Researcher: The target is a microcompartment protein: MSNGGAAQSPASASPAPAPAARGGNDALGLVETKGLVGLIEGTDAMLKAANVTLAGRVQVGGGFVTTMVRGDVGSVRAAVEAGAEAAGRVGELVSAHVIPRPDPSLLKVFLA

The starting minibinder is: DDGPTEVYVFKIKDKKDPSIYYIVLILYNVAKDKAVAYIATFRNGVRVKLTAHRFKGLDKAFKFLDKFIEEN

Predicted structure:
Amino acid sequence: MSNGGAAQSPASASPAPAPAARGGNDALGLVETKGLVGLIEGTDAMLKAANVTLAGRVQVGGGFVTTMVRGDVGSVRAAVEAGAEAAGRVGELVSAHVIPRPDPSLLKVFLA
Amino acid sequence: DDGPTEVYVFKIKDKKDPSIYYIVLILYNVAKDKAVAYIATFRNGVRVKLTAHRFKGLDKAFKFLDKFIEEN
């Protein structure tokens, strides 16, 4: 049964695709702002600019809030670029980072 | 957007309480020469605290880490 994914695999029969990942959806993007206006606008821009998912948000004091997205590294870079640009235009951008292959320990810091 | 980020991760056991450990994550923005050190405190495997500390330059972030290790 399993509908065959129509999208690929022409002929040969390799095993079913593991979620493999060519680049994977493992990258983490972070955009940190001070204040809600930049946060809201930056987050909206990130999600509209690329195929990323909102992975979470942390606040660490002083009004600093970080929005995190996950996806393949190219999408995450595009999202972070757009989000940082939007956040900086309307509010206060503090930092932006792309981490292509975050260590599991790093993920526990933010996405525990 | 700001160019490369260097990432440094350290796992540190608390000196007095074996149920506590820390993960210190330093994110360094190379182009802007700015670092942030996040300290996540875990008790029995659950994150119970997260703080952030900001520095101009990676050297200051590592100096802070050295002091944190001495004190905890």

How does it sit?

Modeller: All structures and outcomes here are computed, not measured, so real binding may differ. The binder lays a four-stranded sheet against the target. Its Ile23, Leu25, Tyr38 and Ala40 cover a helical patch around target Leu106, Val109 and Phe110. Binder Leu50 and Ala52 meet target Val60, while binder Arg54 pairs with target Glu32.

Researcher: What does D2I do? Binder Asp2, in a loop, only grazes target Ala96.

Modeller: It is predicted to bind far more tightly and becomes the baseline. Ile2 rests against target Val80, Glu81 and Ala96, probably burying nonpolar surface while removing a negative charge near Glu81.

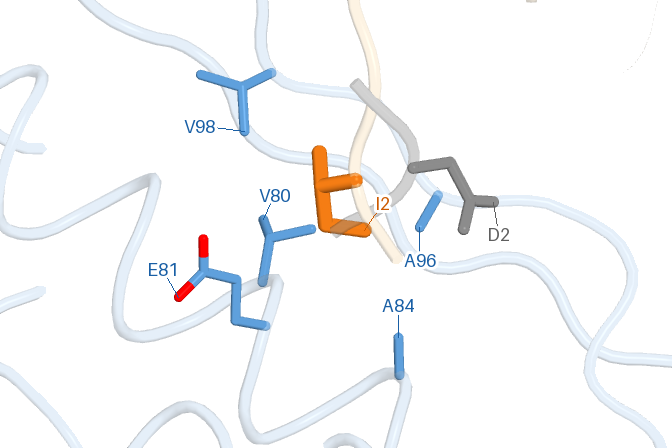
D2I near target Val80, Glu81 and Ala96, with the old side chain gray, the new one orange and target residues blue. These views use one predicted model apiece and draw its polar contacts as dashes; only those that persist from model to model count as bonds in the text.

Researcher: And N29D+V36T? Binder Asn29 brushes target His97, and Val36 has no lasting contact.

Modeller: The pair is expected to help and is carried forward. Asp29 skims target Ala96 and His97, while Thr36 stays uninvolved. Elsewhere, binder Ile2 gains a backbone hydrogen bond to target Arg77, and binder Val7 and Leu27 reach target Leu106 and Phe110, respectively. The fit may be closer, but neither mutation can be credited alone.

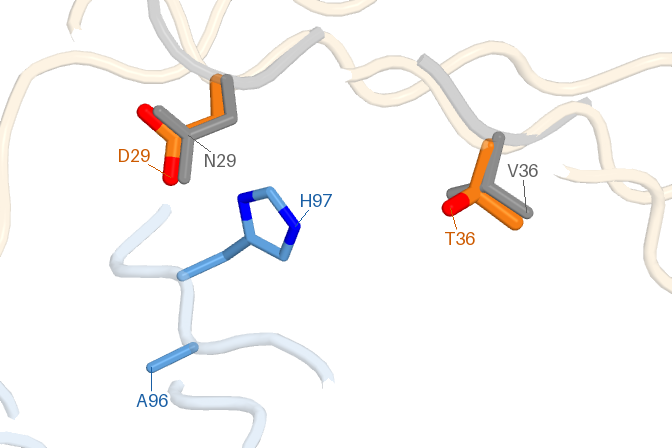
N29D+V36T with target Ala96 and His97.

Researcher: What about Y8N+F62L, where neither binder residue consistently touches the target?

Modeller: Predicted affinity is about the same, so the baseline stays. The replacements make no steady contact either, which may explain it.

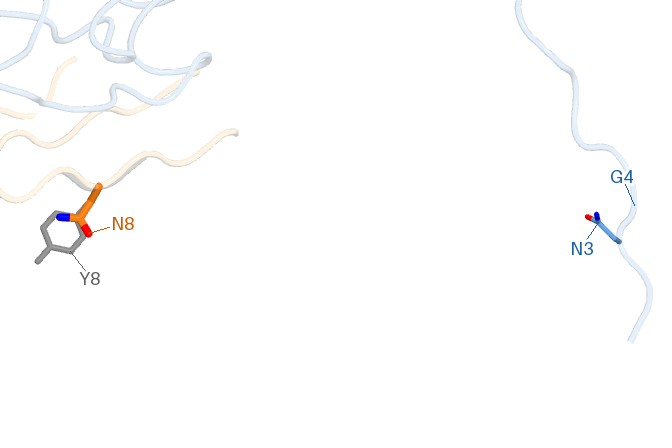
Y8N with target Asn3 and Gly4.

Researcher: I2R replaces the isoleucine lying against target Val80 and Glu81. What happens?

Modeller: It is predicted to bind more weakly. Arg2 forms a salt bridge with Glu81 but loses the packing and the backbone bond to target Arg77. The charge pair apparently cannot repay that loss.

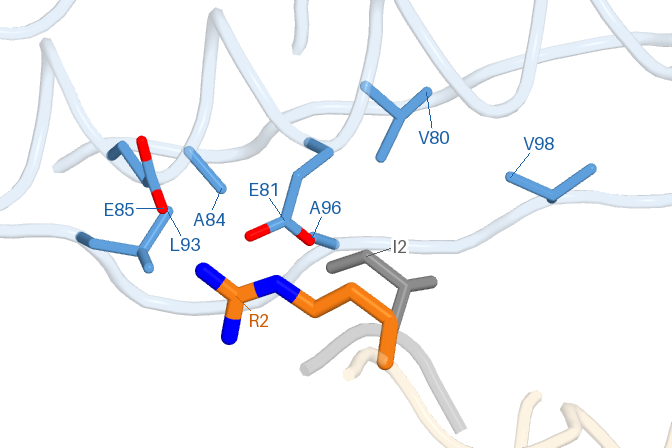
I2R with target Val80, Glu81 and Ala96.

Researcher: How about I2E+A40F, changing that isoleucine and binder Ala40, which touches target Val109?

Modeller: Predicted affinity is far lower, and the binder cannot be placed reliably, leaving no contacts to interpret. Repulsion from target Glu81 or crowding at Val109 is conceivable.

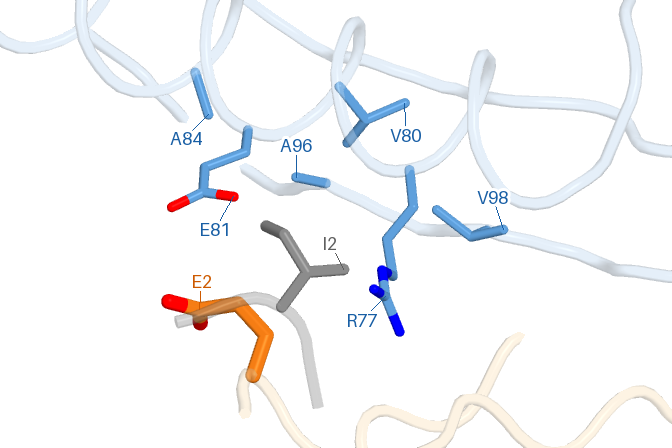
I2E with target Arg77, Val80 and Glu81.

Researcher: And F42V+R47M? Binder Phe42 leans on target Lys108, and binder Arg47 hydrogen-bonds to the target backbone at Val109 and Phe110.

Modeller: This is predicted to be very damaging. Both replacements touch Val109, but Arg47's bonds disappear, as do those from binder Tyr21 to target Lys108 and binder Ile2 to target Arg77. These losses probably outweigh the gains, which include a bond from binder Tyr38 to target Glu32.

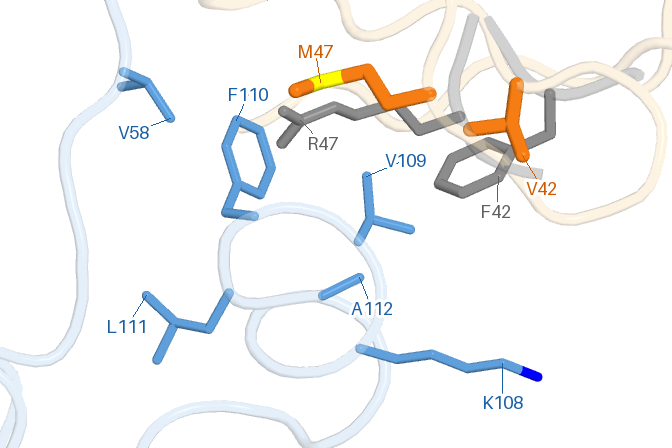
F42V+R47M with target Lys108, Val109 and Phe110.

Researcher: What of A40M+R47S? Both original residues contact target Val109.

Modeller: It is expected to reduce affinity. Met40 still meets Val109, whereas Ser47 loses hold of the target. The missing backbone bonds may be responsible, though methionine's bulk could contribute.

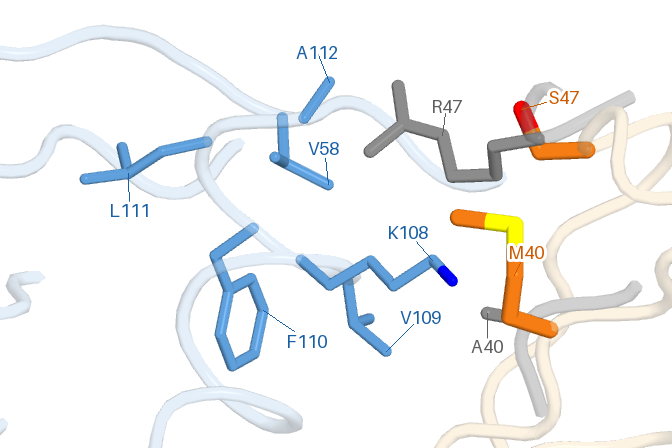
A40M+R47S with target Val109, Phe110 and Ala112.

Researcher: Binder Ile23 also sits against target Val109. How does I23L fare?

Modeller: It is predicted to be tolerated, without displacing the baseline. Leu23 touches target Lys108 and Val109, so a similar nonpolar side chain seems to do the same job.

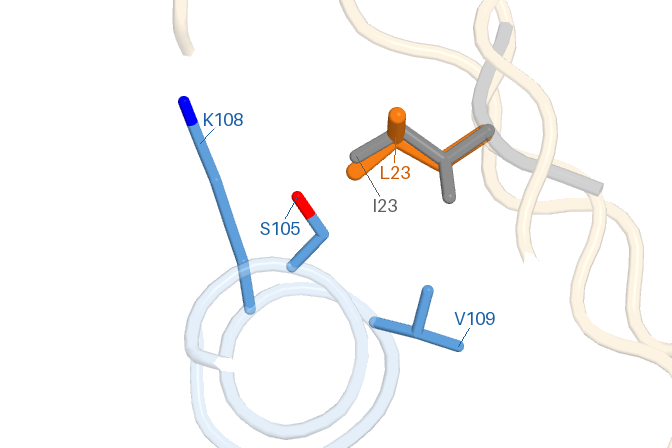
I23L with target Ser105, Lys108 and Val109.

Researcher: And R54F? Binder Arg54 has a salt bridge to target Glu32 and lies against target Phe64.

Modeller: That is expected to hurt. Phe54 contacts target Glu32, Phe64 and Val94, and binder Tyr38 gains hydrogen bonds, but the salt bridge is gone. A nonpolar ring is probably a poor partner for the acidic Glu32.

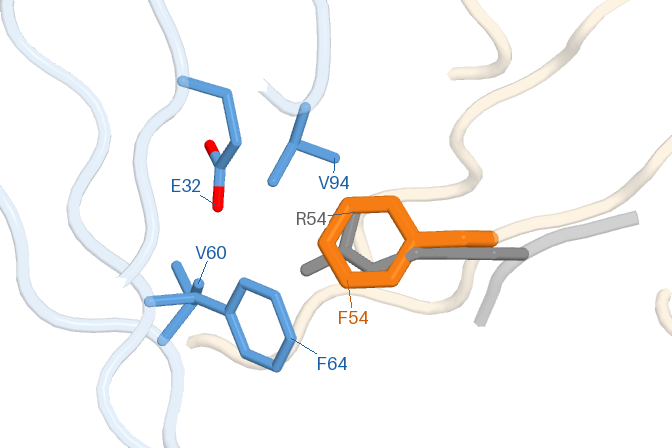
R54F with target Glu32, Phe64 and Val94.

Researcher: What about I2D+Y38F? Binder Ile2 engages target Arg77, Val80 and Glu81, and binder Tyr38 meets target Phe110.

Modeller: It is predicted to bind far more weakly. The binder shifts, and Asp2 holds no steady contact, while Phe38 still reaches Phe110. The first round suggests that restoring aspartate accounts for much of this.

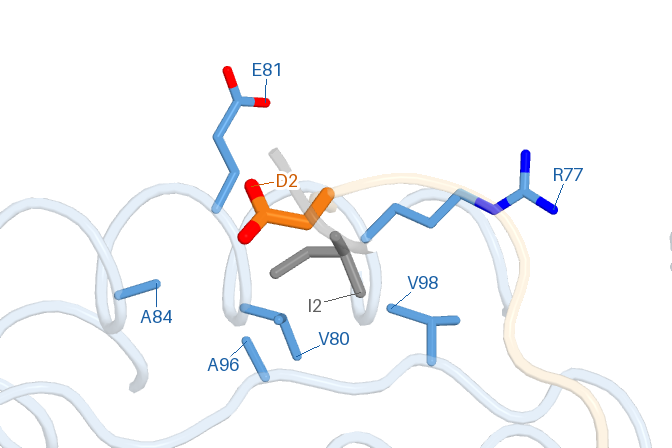
I2D with target Arg77, Val80 and Glu81.

Researcher: R47M+A52W changes the arginine bonded to the target backbone and the alanine against target Val60. What follows?

Modeller: Predicted affinity is essentially unchanged, and the baseline holds. In a shifted pose, Met47 touches target Val109, while Trp52 contacts target Val60 and Phe64 and hydrogen-bonds to Val60's backbone. Tryptophan may offset the lost arginine bonds, though this round cannot separate the effects.

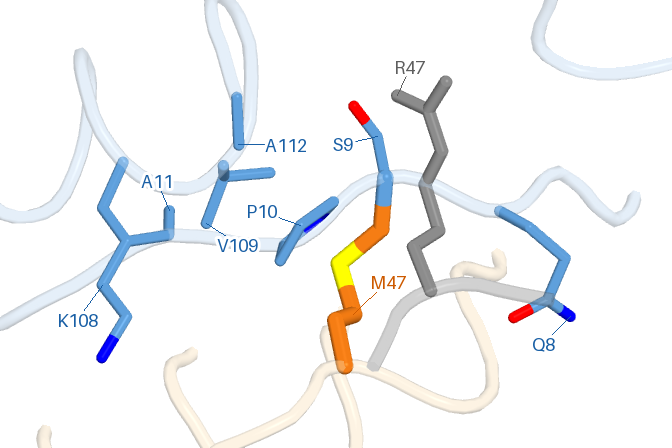
R47M with target Lys108, Val109 and Ala112.

Researcher: And F10Y+K11L, at first-strand binder positions with no stable target partner?

Modeller: The pair is predicted to be neutral and is not kept. Neither new residue engages the target, consistent with that result.

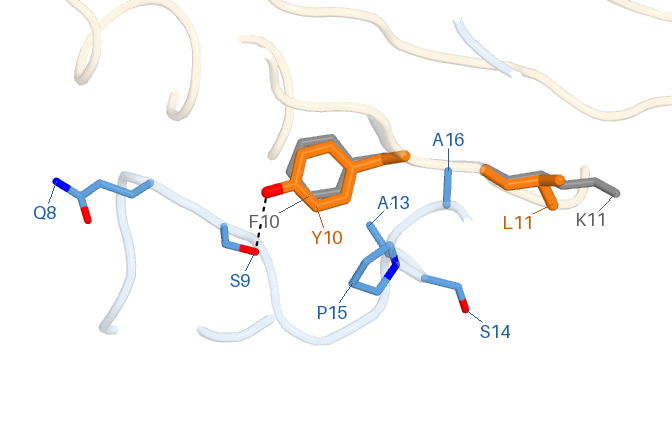
F10Y+K11L near target Gln8, Ser9 and Ala13, with the old binder laid onto the new pose.

Researcher: Binder Leu25 nestles against target Leu106, Val109 and Phe110. What does L25V do?

Modeller: It is expected to enhance affinity and joins the baseline. Val25 keeps the same partners. Binder Val9 now meets target Asp103 and binder Tyr38 bonds to target Glu32, although binder Val7 and Leu27 release Leu106 and Phe110. Valine branches close to the backbone, which suits strands and may seat the sheet better.

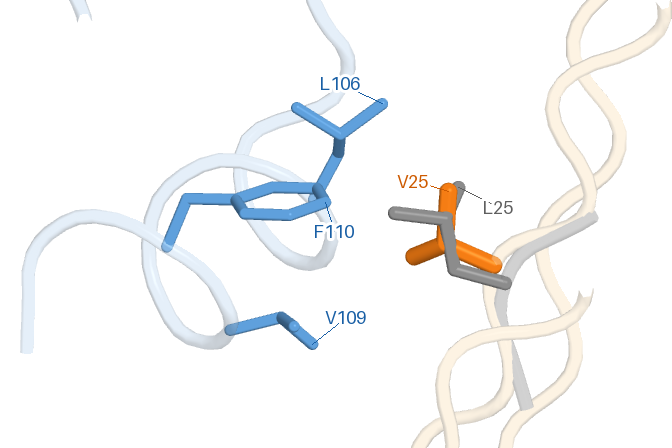
L25V with target Leu106, Val109 and Phe110.

Researcher: How about D1N+L27Y? Binder Asp1 grazes target Glu81, and binder Leu27 rests on target His97.

Modeller: Predicted affinity is much lower. Asn1 remains marginal, while Tyr27 reaches target Leu30, His97, Ile99, Leu106 and Phe110, and binder Arg47 leaves target Ala112. The contacts do not readily explain the drop, though burying a bulky ring with a polar hydroxyl could be costly.

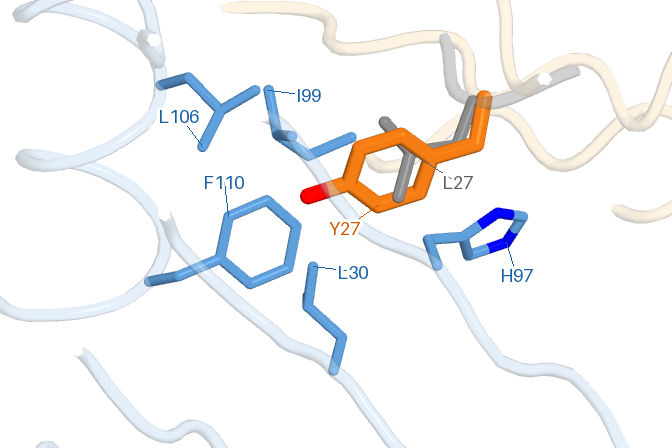
L27Y with target Leu30, His97, Ile99, Leu106 and Phe110.

Researcher: And V25I, at the valine facing target Leu106, Val109 and Phe110?

Modeller: It is predicted to bind about as tightly, so valine stays. Ile25 retains those contacts. It shares valine's branching, suggesting that shape matters more here than size.

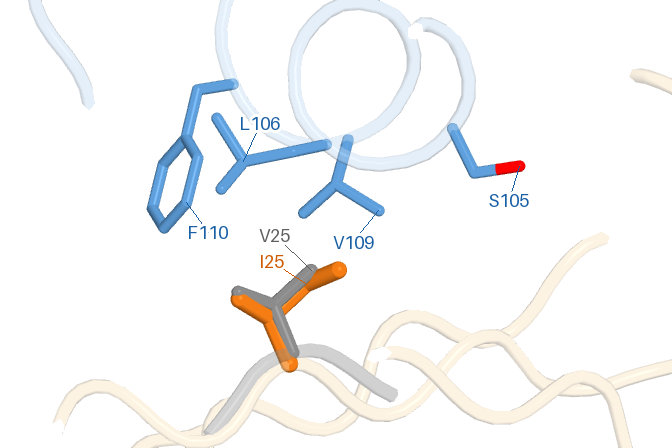
V25I with target Leu106, Val109 and Phe110.

Researcher: What about I2R+Y38I? Binder Ile2 covers target Val80, Glu81 and Ala96, while binder Tyr38 bonds to target Glu32 and touches Val60 and Phe110.

Modeller: It is expected to hurt greatly. Arg2 contacts only Glu81, forming a salt bridge, and Ile38 keeps only Phe110, which binder Val25 releases. I2R was already unfavorable alone, and losing tyrosine's reach and hydroxyl probably adds to the cost.

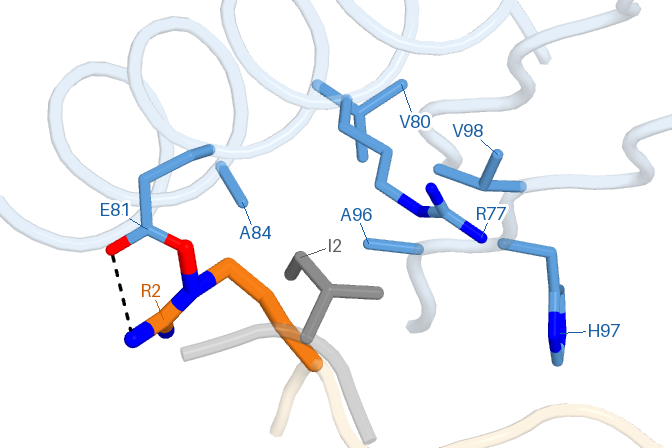
I2R with target Arg77, Val80, Glu81 and Ala96.

Researcher: And R43K+H53P? Neither binder residue has a persistent target contact.

Modeller: The pair is predicted to be tolerated, leaving the baseline in place. Both replacements stay off the interface. Proline can disrupt strands, but no penalty is apparent here.

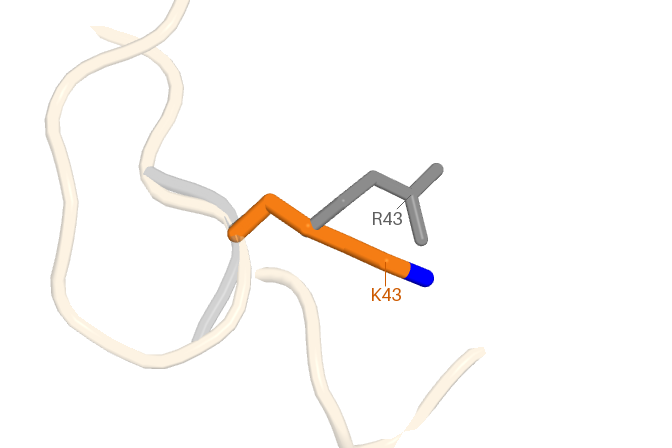
R43K, with no target residue close enough to draw.

Researcher: Binder Val9 touches target Asp103. How does V9L fare?

Modeller: Predicted affinity hardly moves, so it is not adopted. Leu9 keeps Asp103 and also reaches target Leu106, apparently for little net benefit.

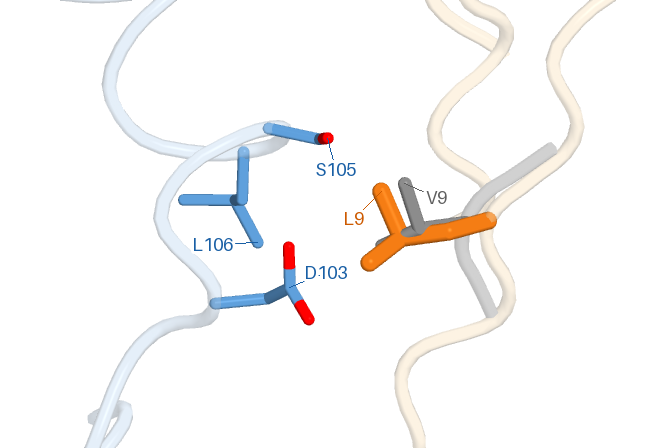
V9L with target Asp103, Ser105 and Leu106.

Researcher: Which design comes out best overall?

Modeller: D2I+L25V+N29D+V36T, which has a confidently modelled interface and is predicted to bind far more tightly than the start. Its sequence is: DIGPTEVYVFKIKDKKDPSIYYIVVILYDVAKDKATAYIATFRNGVRVKLTAHRFKGLDKAFKFLDKFIEEN

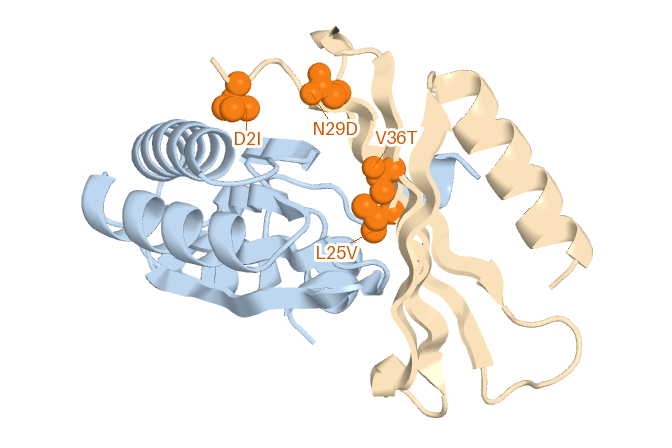
The final complex, with the target pale blue, the binder pale orange and side chains that differ from the start as orange spheres.

Researcher: What does this target want from a binder?

Modeller: The predictions favor nonpolar isoleucine at binder position 2, against target Val80, Glu81 and Ala96, and valine or isoleucine at 25, against target Leu106, Val109 and Phe110. Binder position 23 accepts isoleucine or leucine, and Asp29 and Thr36 are supported only as a pair.

They also favor keeping binder Tyr38 and Arg54 as polar partners for target Glu32, binder Tyr21 and Phe42 beside target Lys108, and binder Arg47 at the target backbone, although methionine there is tolerated alongside Trp52.

They disfavor charge at binder position 2 and phenylalanine at 54. Larger residues at 27 and 40 warrant caution, though that evidence comes from paired mutations. Extra contacts alone do not ensure higher predicted affinity.